The target is a Mur ligase C-terminal domain-containing protein from unclassified Chloroflexota.

Target sequence: MLAALNLLHDLEGRKVAVLGDMLELGQYEHRGHEMVGIRAAEVVDELVTLGERGRIIAHAAMDAGLPATKITILDQVEQAIQYLQPNLKPDDVVLVKGSNMMRMDRIVSVLEYQS

Starting nanobody, numbered sequentially like the target: QVQLQESGGGLEQPGGSLRLSCATSGVFDSAKSIGWYRQAPGKQRELVATFDRGGSTDYADFVEGRFTISRDNAKNTVYLQMNGLRPEDTAVYYCHALLYFEEEGVFLLYWGQGTQVTVSS

The predicted pose of the binder on its target:
């Protein structure tokens, strides 16, 4: 995840991250999600989180200085799709990550055909 | 630094041809898919043509064999050859890349700034 955020930082455009649970963190689950939130606050212009671990990311990003108006906390993929479709612009760079790859693939598919 | 830079748009007559270019920064050589989308005034952005990492191509039905996507790996450039242009092809054409970092399970979606194609009646 941090490597992907570093790449996003190097791209031009408005940066939007859609982040959910990261199961690969194991015993470092809470701290790992916090570190992602801190880094996201440095990189993105807008943060959308999904699920319970996503809330850890969102709160850490807020504490690190990302304004609450730039953070959207959601629970399900359908909510993210409904939020993102009207809010994405041609210059946006979108990073999508979560533990449920098939669900996150759905977000990617909708964004490609709608935007 | 990773960028998509489109060029080659312009004004053309019906039946004419244009070749669009999309310069990449090398990272897009390993993209899961790369290609072209377009957006006409008042319409949603739509797929025109893509190819995946294995070289398989996909074209929208409206292309009807008139456009060909290709790439030159030595120049890190993706092309869209547009033949048989029609007024309804008038749109801003965007280069698009989908990156997939399999080990991290991360998708990254990126569009360029666009190049205008206008086909006069």
């Amino acid at each position: 995840m941090l490597a992907a955020l570093n790449l996003l930082h190097d791209l031009e455009g408005r940066k939007v991250a859609v982040l959910g649970d990261m199961l690969e963190l194991g015993q470092y689950e809470h701290r790992g999600h916090e570190m992602v939130g801190i880094r996201a606050a440095e990189v993105v212009d807008e943060l959308v989180t999904l699920g319970e671990r996503g809330r850890i990311i969102a709160h850490a990003a807020m504490d690190a200085g990302l304004p609450a108006t730039k953070i959207t906390i959601l629970d399900q993929v359908e909510q993210a799709i409904q939020y993102l479709q009207p809010n994405l612009k041609p210059d946006d760079v979108v990073l999508v990550k979560g533990s449920n790859m098939m669900r996150m693939d759905r977000i990617v598919s909708v964004l490609e055909y709608q935007s | 630094q990773v960028q998509l830079q489109e060029s080659g748009g312009g004004l053309e007559q019906p039946g004419g041809s244009l070749r669009l270019s999309c310069a990449t920064s090398g990272v897009f050589d390993s993209a899961k898919s790369i290609g072209w989308y377009r957006q006409a005034p008042g319409k949603q952005r739509e797929l025109v043509a893509t190819f995946d990492r294995g070289g398989s191509t996909d074209y929208a039905d409206f292309v009807e064999g008139r456009f060909t996507i290709s790439r030159d790996n030595a120049k890190n450039t993706v092309y869209l050859q547009m033949n048989g242009l029609r007024p309804e092809d008038t749109a801003v054409y965007y280069c698009h890349a989908l990156l997939y970092f399999e080990e991290e399970g991360v998708f990254l979606l990126y569009w360029g700034q666009g190049t205008q194609v206008t086909v006069s009646s």

Every structure and binding outcome here comes from computation, with nothing measured.

## Step 1: L109V

The binder's Leu109, in CDR3, made a backbone hydrogen bond with target Val94 and lay against Val94, Val108 and Leu111. Shortening it with L109V was predicted to impair binding, and the mutation was dropped. The variant could not be placed reliably. Valine probably lacked the reach to fill this hydrophobic patch.

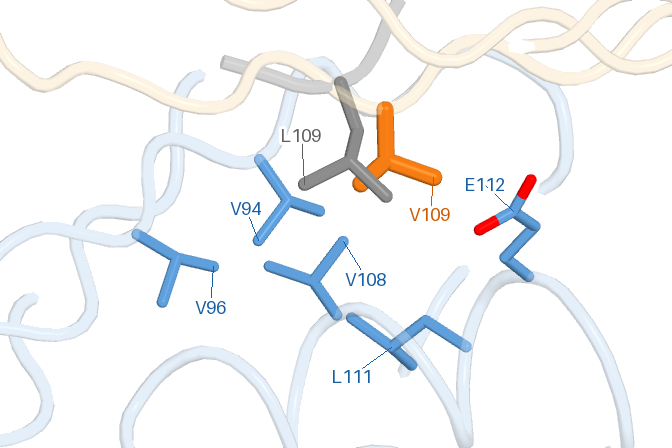
L109V beside target Val94, Val108 and Leu111, with the old side chain gray, the new one orange and target residues blue. Dashes in these pictures mark polar contacts in a single prediction; the description keeps to bonds found in a majority of the models.

## Step 2: V106E

V106E put an acid in place of the binder's Val106, which rested on target Ala4, Leu95 and Lys97. It scored below the working design, with no trustworthy pose. Although Lys97 offered a positive charge, burying a carboxylate beside alanine and leucine was probably too costly.

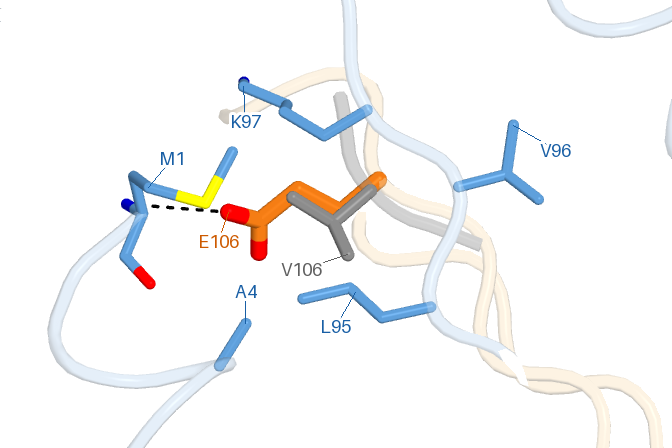
V106E near target Ala4, Leu95 and Lys97.

## Step 3: F101I, E103S, E104L and V106G

In the binder's CDR3, Phe101 touched target Leu7, Glu103 had no lasting partner, Glu104 hydrogen-bonded through its backbone to target Lys97, and Val106 sat as before. The combination ranked lower and was discarded. Its placement was uncertain. Losing the valine side chain was a plausible cause, but no mutation could be singled out.

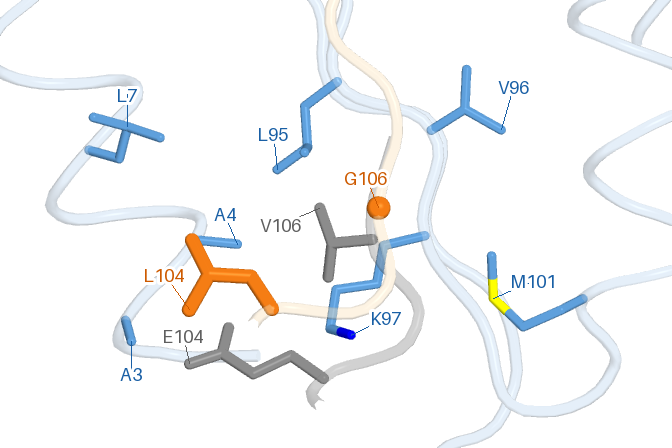
E104L and V106G near target Ala4, Leu7, Leu95 and Lys97.

## Step 4: Y110Q

The binder's Tyr110 leaned on target Val93. With Y110Q, predicted affinity was lower, so tyrosine stayed. No dependable pose emerged; glutamine may have given up the ring's hydrophobic contact without gaining anything in return.

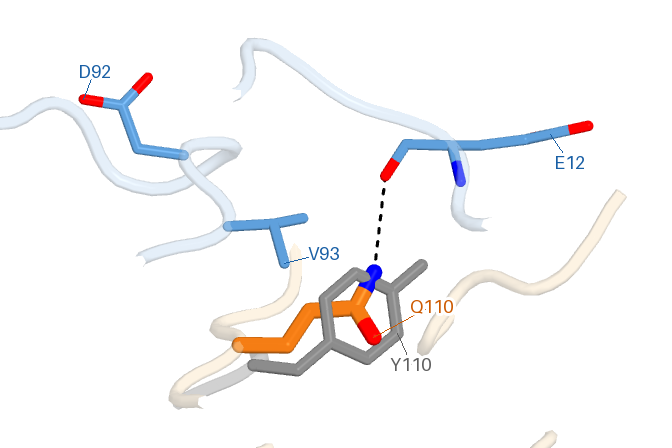
Y110Q near target Glu12, Asp92 and Val93.

## Step 5: S33N, L99M, F107L and L109S

The binder's Ser33 grazed target Glu112, and its Leu99 had no consistent contact. Phe107 paired its backbone with target Val96 and lay against Asp105 and Val108, while Leu109 filled the patch described in step 1. This set scored below the working design and was dropped. The complex was poorly defined. Shrinking both Phe107 and Leu109 probably removed important packing, though the effects were not separated.

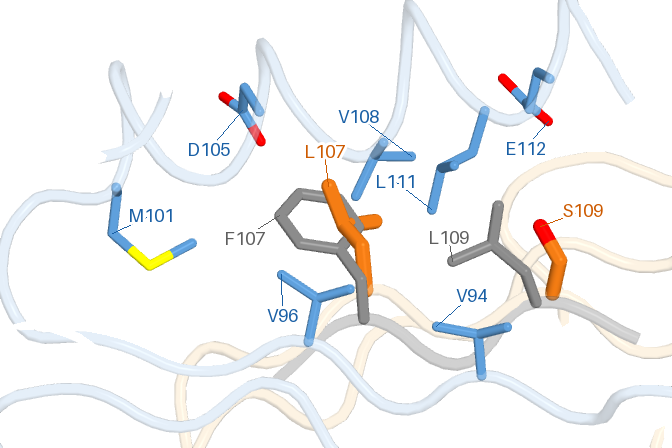
F107L and L109S, laid onto the earlier design's pose, near target Val94, Val96, Val108 and Leu111.

## Step 6: E104I

E104I replaced the binder's Glu104, whose backbone bonded to target Lys97. The variant ranked lower and was set aside, without a reliable pose. A side-chain swap need not break a backbone bond, but isoleucine branches close to the main chain and may have strained the loop.

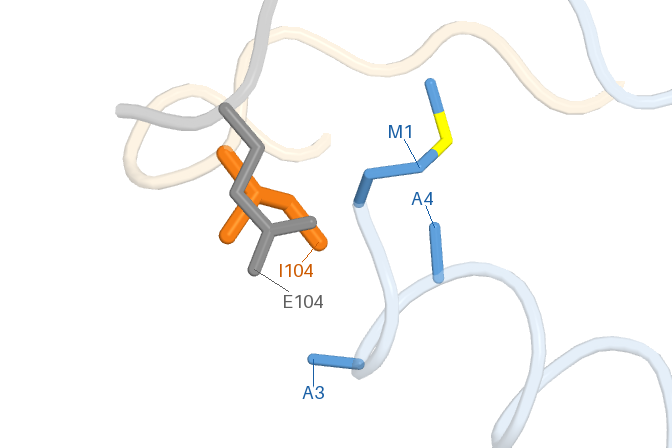
E104I near target Met1, Ala3 and Ala4.

## Step 7: F107Y

F107Y added a hydroxyl to the binder ring that met target Asp105 and Val108. Predicted affinity was about the same, and phenylalanine was retained. Tyrosine kept those contacts and the backbone bond with target Val96, suggesting that the hydroxyl was tolerated but contributed little.

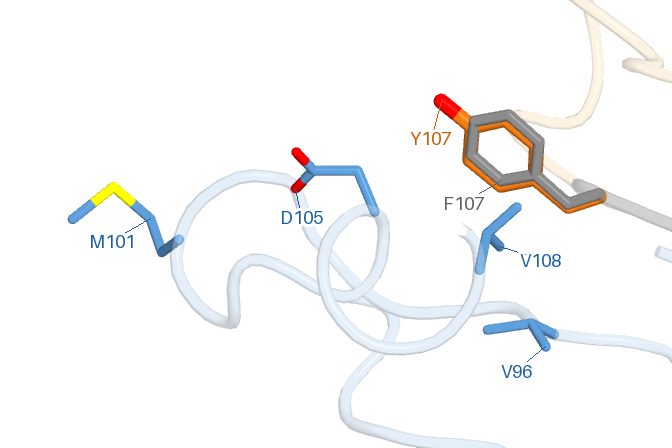
F107Y near target Val96, Asp105 and Val108.

## Step 8: Y110K

Y110K exchanged the binder's tyrosine, resting on target Val93, for a long, positive side chain. It was predicted to improve binding and became the working design. Lys110 still touched Val93, but also formed a salt bridge with target Asp91 and hydrogen bonds to the backbones of Glu12 and Asp91.

The binder's Trp111 and Gly112 gained backbone bonds with target Asp92 and Asp91, respectively, and its Phe28 reached target Leu11. Lysine's charge, which glutamine lacked, probably anchored this end of CDR3 and extended the strand pairing.

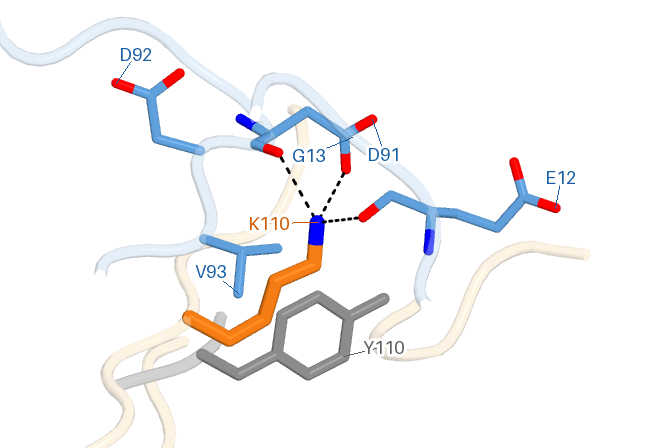
Y110K near target Glu12, Asp91 and Val93.

## Step 9: E104M

The binder's Glu104 now hydrogen-bonded to the backbone of target Ala4 as well as to Lys97. E104M ranked about level and was not adopted. Methionine kept the Lys97 bond and lay against target Ala3 and Ala4, while the binder's Tyr37 gained a bond to the backbone of target Tyr113. Packing seemingly offset the lost Ala4 bond, and an unbranched chain may have fitted more easily than isoleucine.

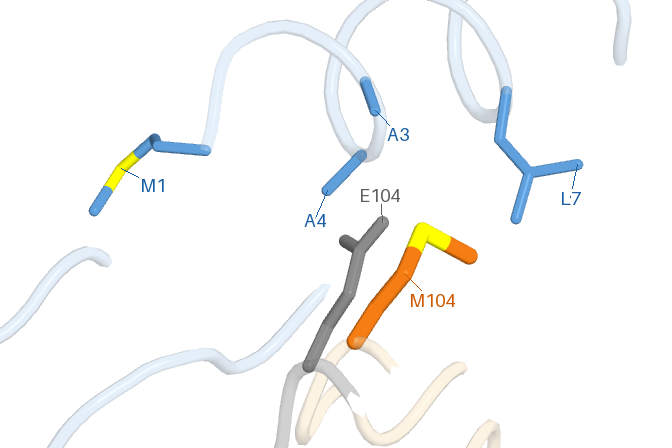
E104M near target Ala3, Ala4 and Leu7.

## Step 10: L99T, F101I, E104M and G105N

On the binder, Leu99 had no regular partner, Phe101 touched target Leu7, Glu104 bonded to target Ala4 and Lys97, and Gly105 brushed target Val96 and Lys97. Together these mutations scored above the working design, and all were carried forward.

The new Met104 covered target Ala3, Ala4 and Leu7 and kept the Lys97 bond. Asn105 added its own backbone bond to Lys97 and touched target Met101. Thr99 stayed unengaged, and Ile101 only skimmed Leu7. The binder's Arg45 gained a bond to target Ser115, while its Phe28 and Leu108 lost touch with target Leu11 and Val93, respectively. The loop tip may have become better seated, but since E104M alone had been neutral and the others were not isolated, credit belonged to the combination.

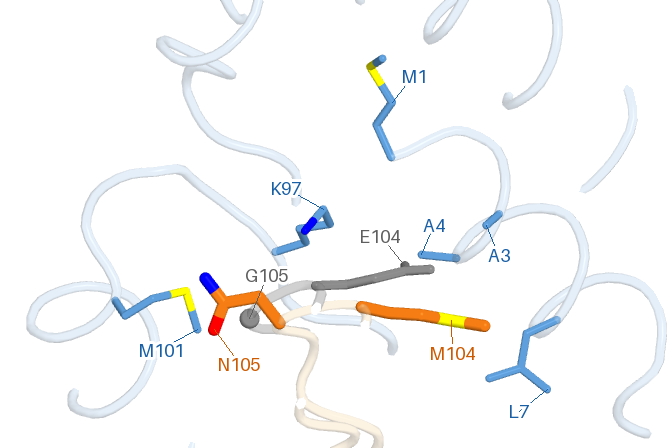
E104M and G105N near target Ala3, Ala4, Leu7, Lys97 and Met101.

## Step 11: D58K

D58K reversed the charge of the binder's Asp58, a CDR2 residue with no persistent target contact. Predicted affinity was higher, and the mutation joined the working design. Lys58 itself only grazed target Tyr113. The binder's Arg53, however, gained salt bridges with target Asp105 and Glu112 and a hydrogen bond to Ser109, while the Arg45 bond to target Ser115 and the Asn105 contact with target Met101 disappeared. The benefit was probably indirect, with a more positive CDR2 favoring this acidic helix face.

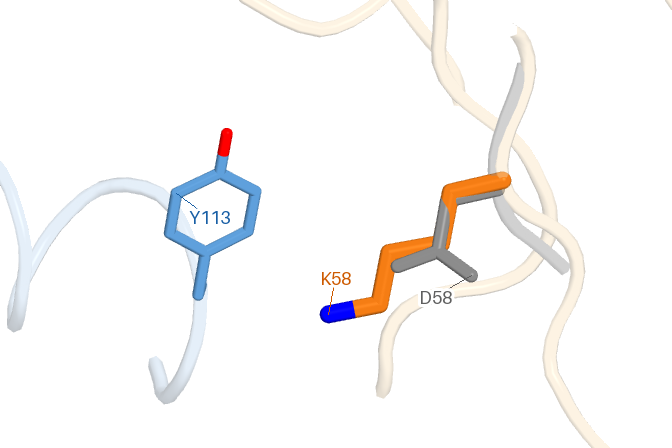
D58K near target Tyr113.

## Step 12: N105T

The binder's Asn105 hydrogen-bonded through its backbone to target Lys97. N105T scored far below the working design and was rejected. Threonine touched Lys97 without that bond. The binder's Met104 lost target Ala3 and Ala4, and its Tyr100 lost target Met101, although Leu108 regained target Val93. Glycine and asparagine readily adopt turn conformations that threonine resists, so the loop tip was probably distorted.

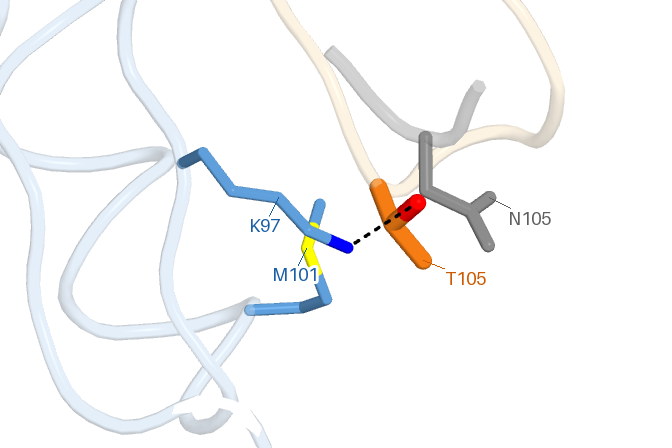
N105T near target Lys97 and Met101.

## Step 13: D52T, R53S, E103S and K110Y

The binder's Asp52 brushed target Tyr113, Arg53 held target Asp105, Ser109 and Glu112, Glu103 was unengaged, and Lys110 tied down target Asp91 and Glu12. Mutating them together was predicted to impair binding greatly, and none was kept.

Thr52 rested on Tyr113 and Ser103 stayed free, but Ser53 made only a backbone bond to Glu112, and Tyr110 kept only target Val93. The binder's Gly112, Tyr100 and Phe107 also lost contacts. Removing the salt bridges at both sites was the likeliest cause, consistent with step 8.

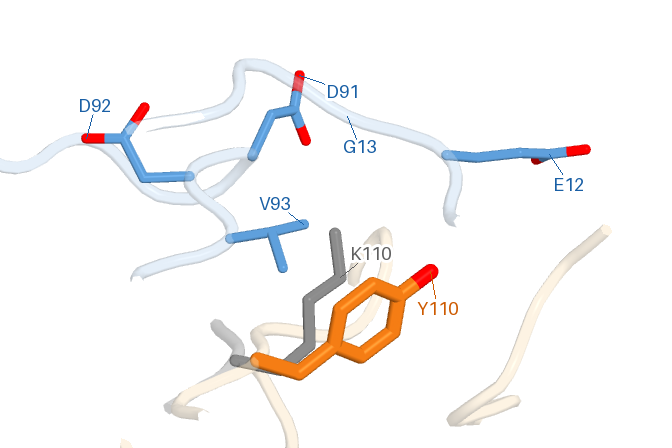
K110Y near target Glu12, Asp91 and Val93.

## Step 14: D52F

D52F placed an aromatic ring where the binder's Asp52 made glancing contact with target Tyr113. It ranked lower, so aspartate remained. Phenylalanine did settle against Tyr113, but the neighboring Arg53 lost its links to target Asp105, Ser109 and Glu112. Aspartate may have helped orient that arginine, or the ring may have displaced it.

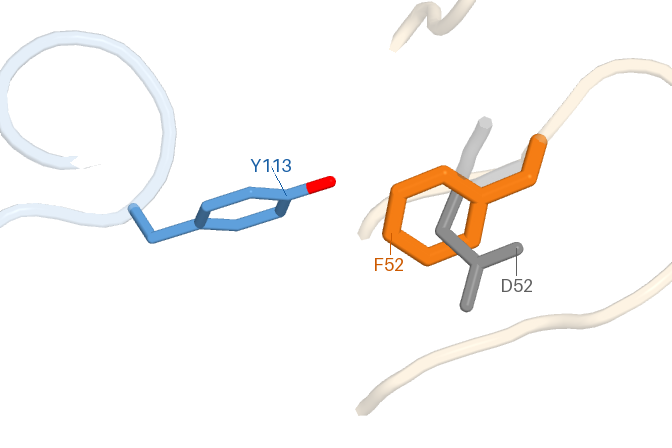
D52F near target Tyr113.

## Step 15: D52W

D52W gave the same binder position, lightly touching target Tyr113, a larger ring able to donate a hydrogen bond. Predicted affinity was lower, and the working design stood. Tryptophan both lay against Tyr113 and bonded to it, yet the same Arg53 interactions vanished. They were apparently worth more than closer contact with the tyrosine.

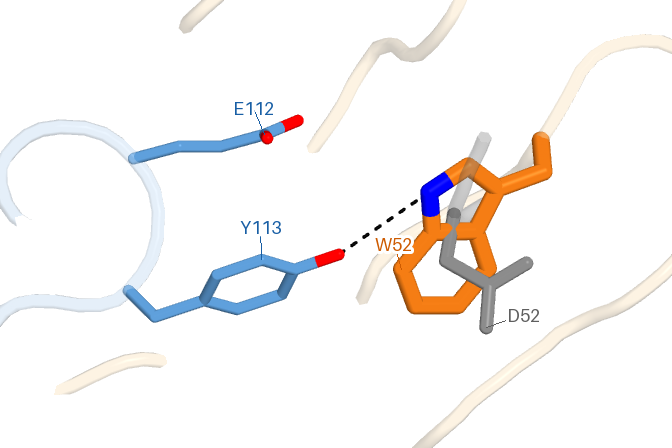
D52W near target Glu112 and Tyr113.

## Step 16: V27E, H96M, I101W and F107H

The binder's Val27 and, more lightly, Ile101 touched target Leu7, and its His96 lay against target Glu112. Phe107 paired with target Val96 and contacted the target's Met101, Met104, Asp105 and Val108. The variant scored below the working design and was not retained.

Glu27 and Trp101 met Leu7, and Met96 met Glu112, but His107 kept only the Val96 bond and Val108. The binder's Arg53, Tyr100 and Met104 lost target Asp105, Met101 and Leu7, respectively. The smaller, more polar ring at 107 may have loosened the interface, though the other mutations could have contributed.

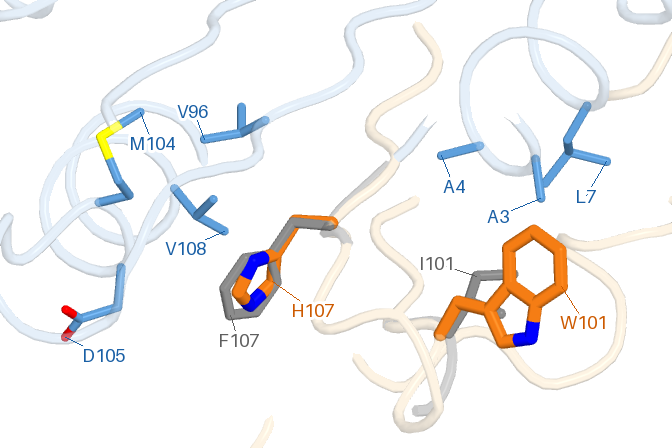
F107H and I101W near target Leu7, Val96, Asp105 and Val108.

## What the target wants

The best design came from step 11 and carried D58K, L99T, F101I, E104M, G105N and Y110K. It ranked far higher than the start, with moderate confidence in its predicted interface.

Final sequence: QVQLQESGGGLEQPGGSLRLSCATSGVFDSAKSIGWYRQAPGKQRELVATFDRGGSTKYADFVEGRFTISRDNAKNTVYLQMNGLRPEDTAVYYCHALTYIEEMNVFLLKWGQGTQVTVSS

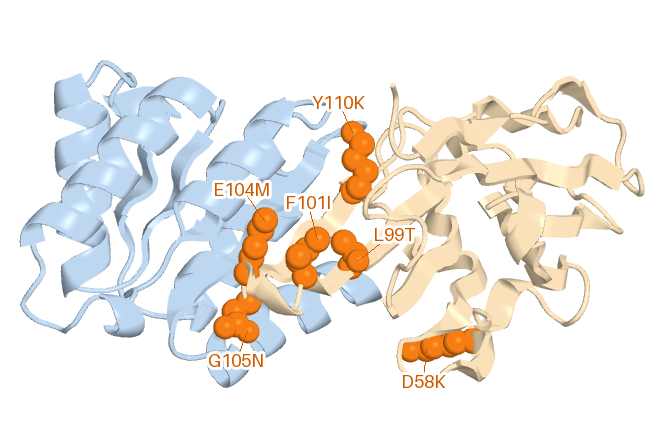
The final complex, with the target pale blue, the binder pale orange and side chains that differ from the start as orange spheres.

The predictions favored a CDR3 that paired its backbone with the target strand from Asp91 to Val96 and covered the adjacent hydrophobic surface. On the binder, that meant valine at 106, phenylalanine or tyrosine at 107, and leucines at 108 and 109, although 108 was never varied. At the loop tip, methionine at 104 with asparagine at 105 suited the region around target Ala4 and Lys97.

They also favored positive charge around that core: binder Lys110 for target Asp91, and binder Arg53 for target Asp105 and Glu112, apparently helped by Lys58. They disfavored a smaller residue at binder position 109, an acid at 106, glutamine at 110, isoleucine at 104, threonine at 105, and large rings at 52 that cost Arg53 its partners.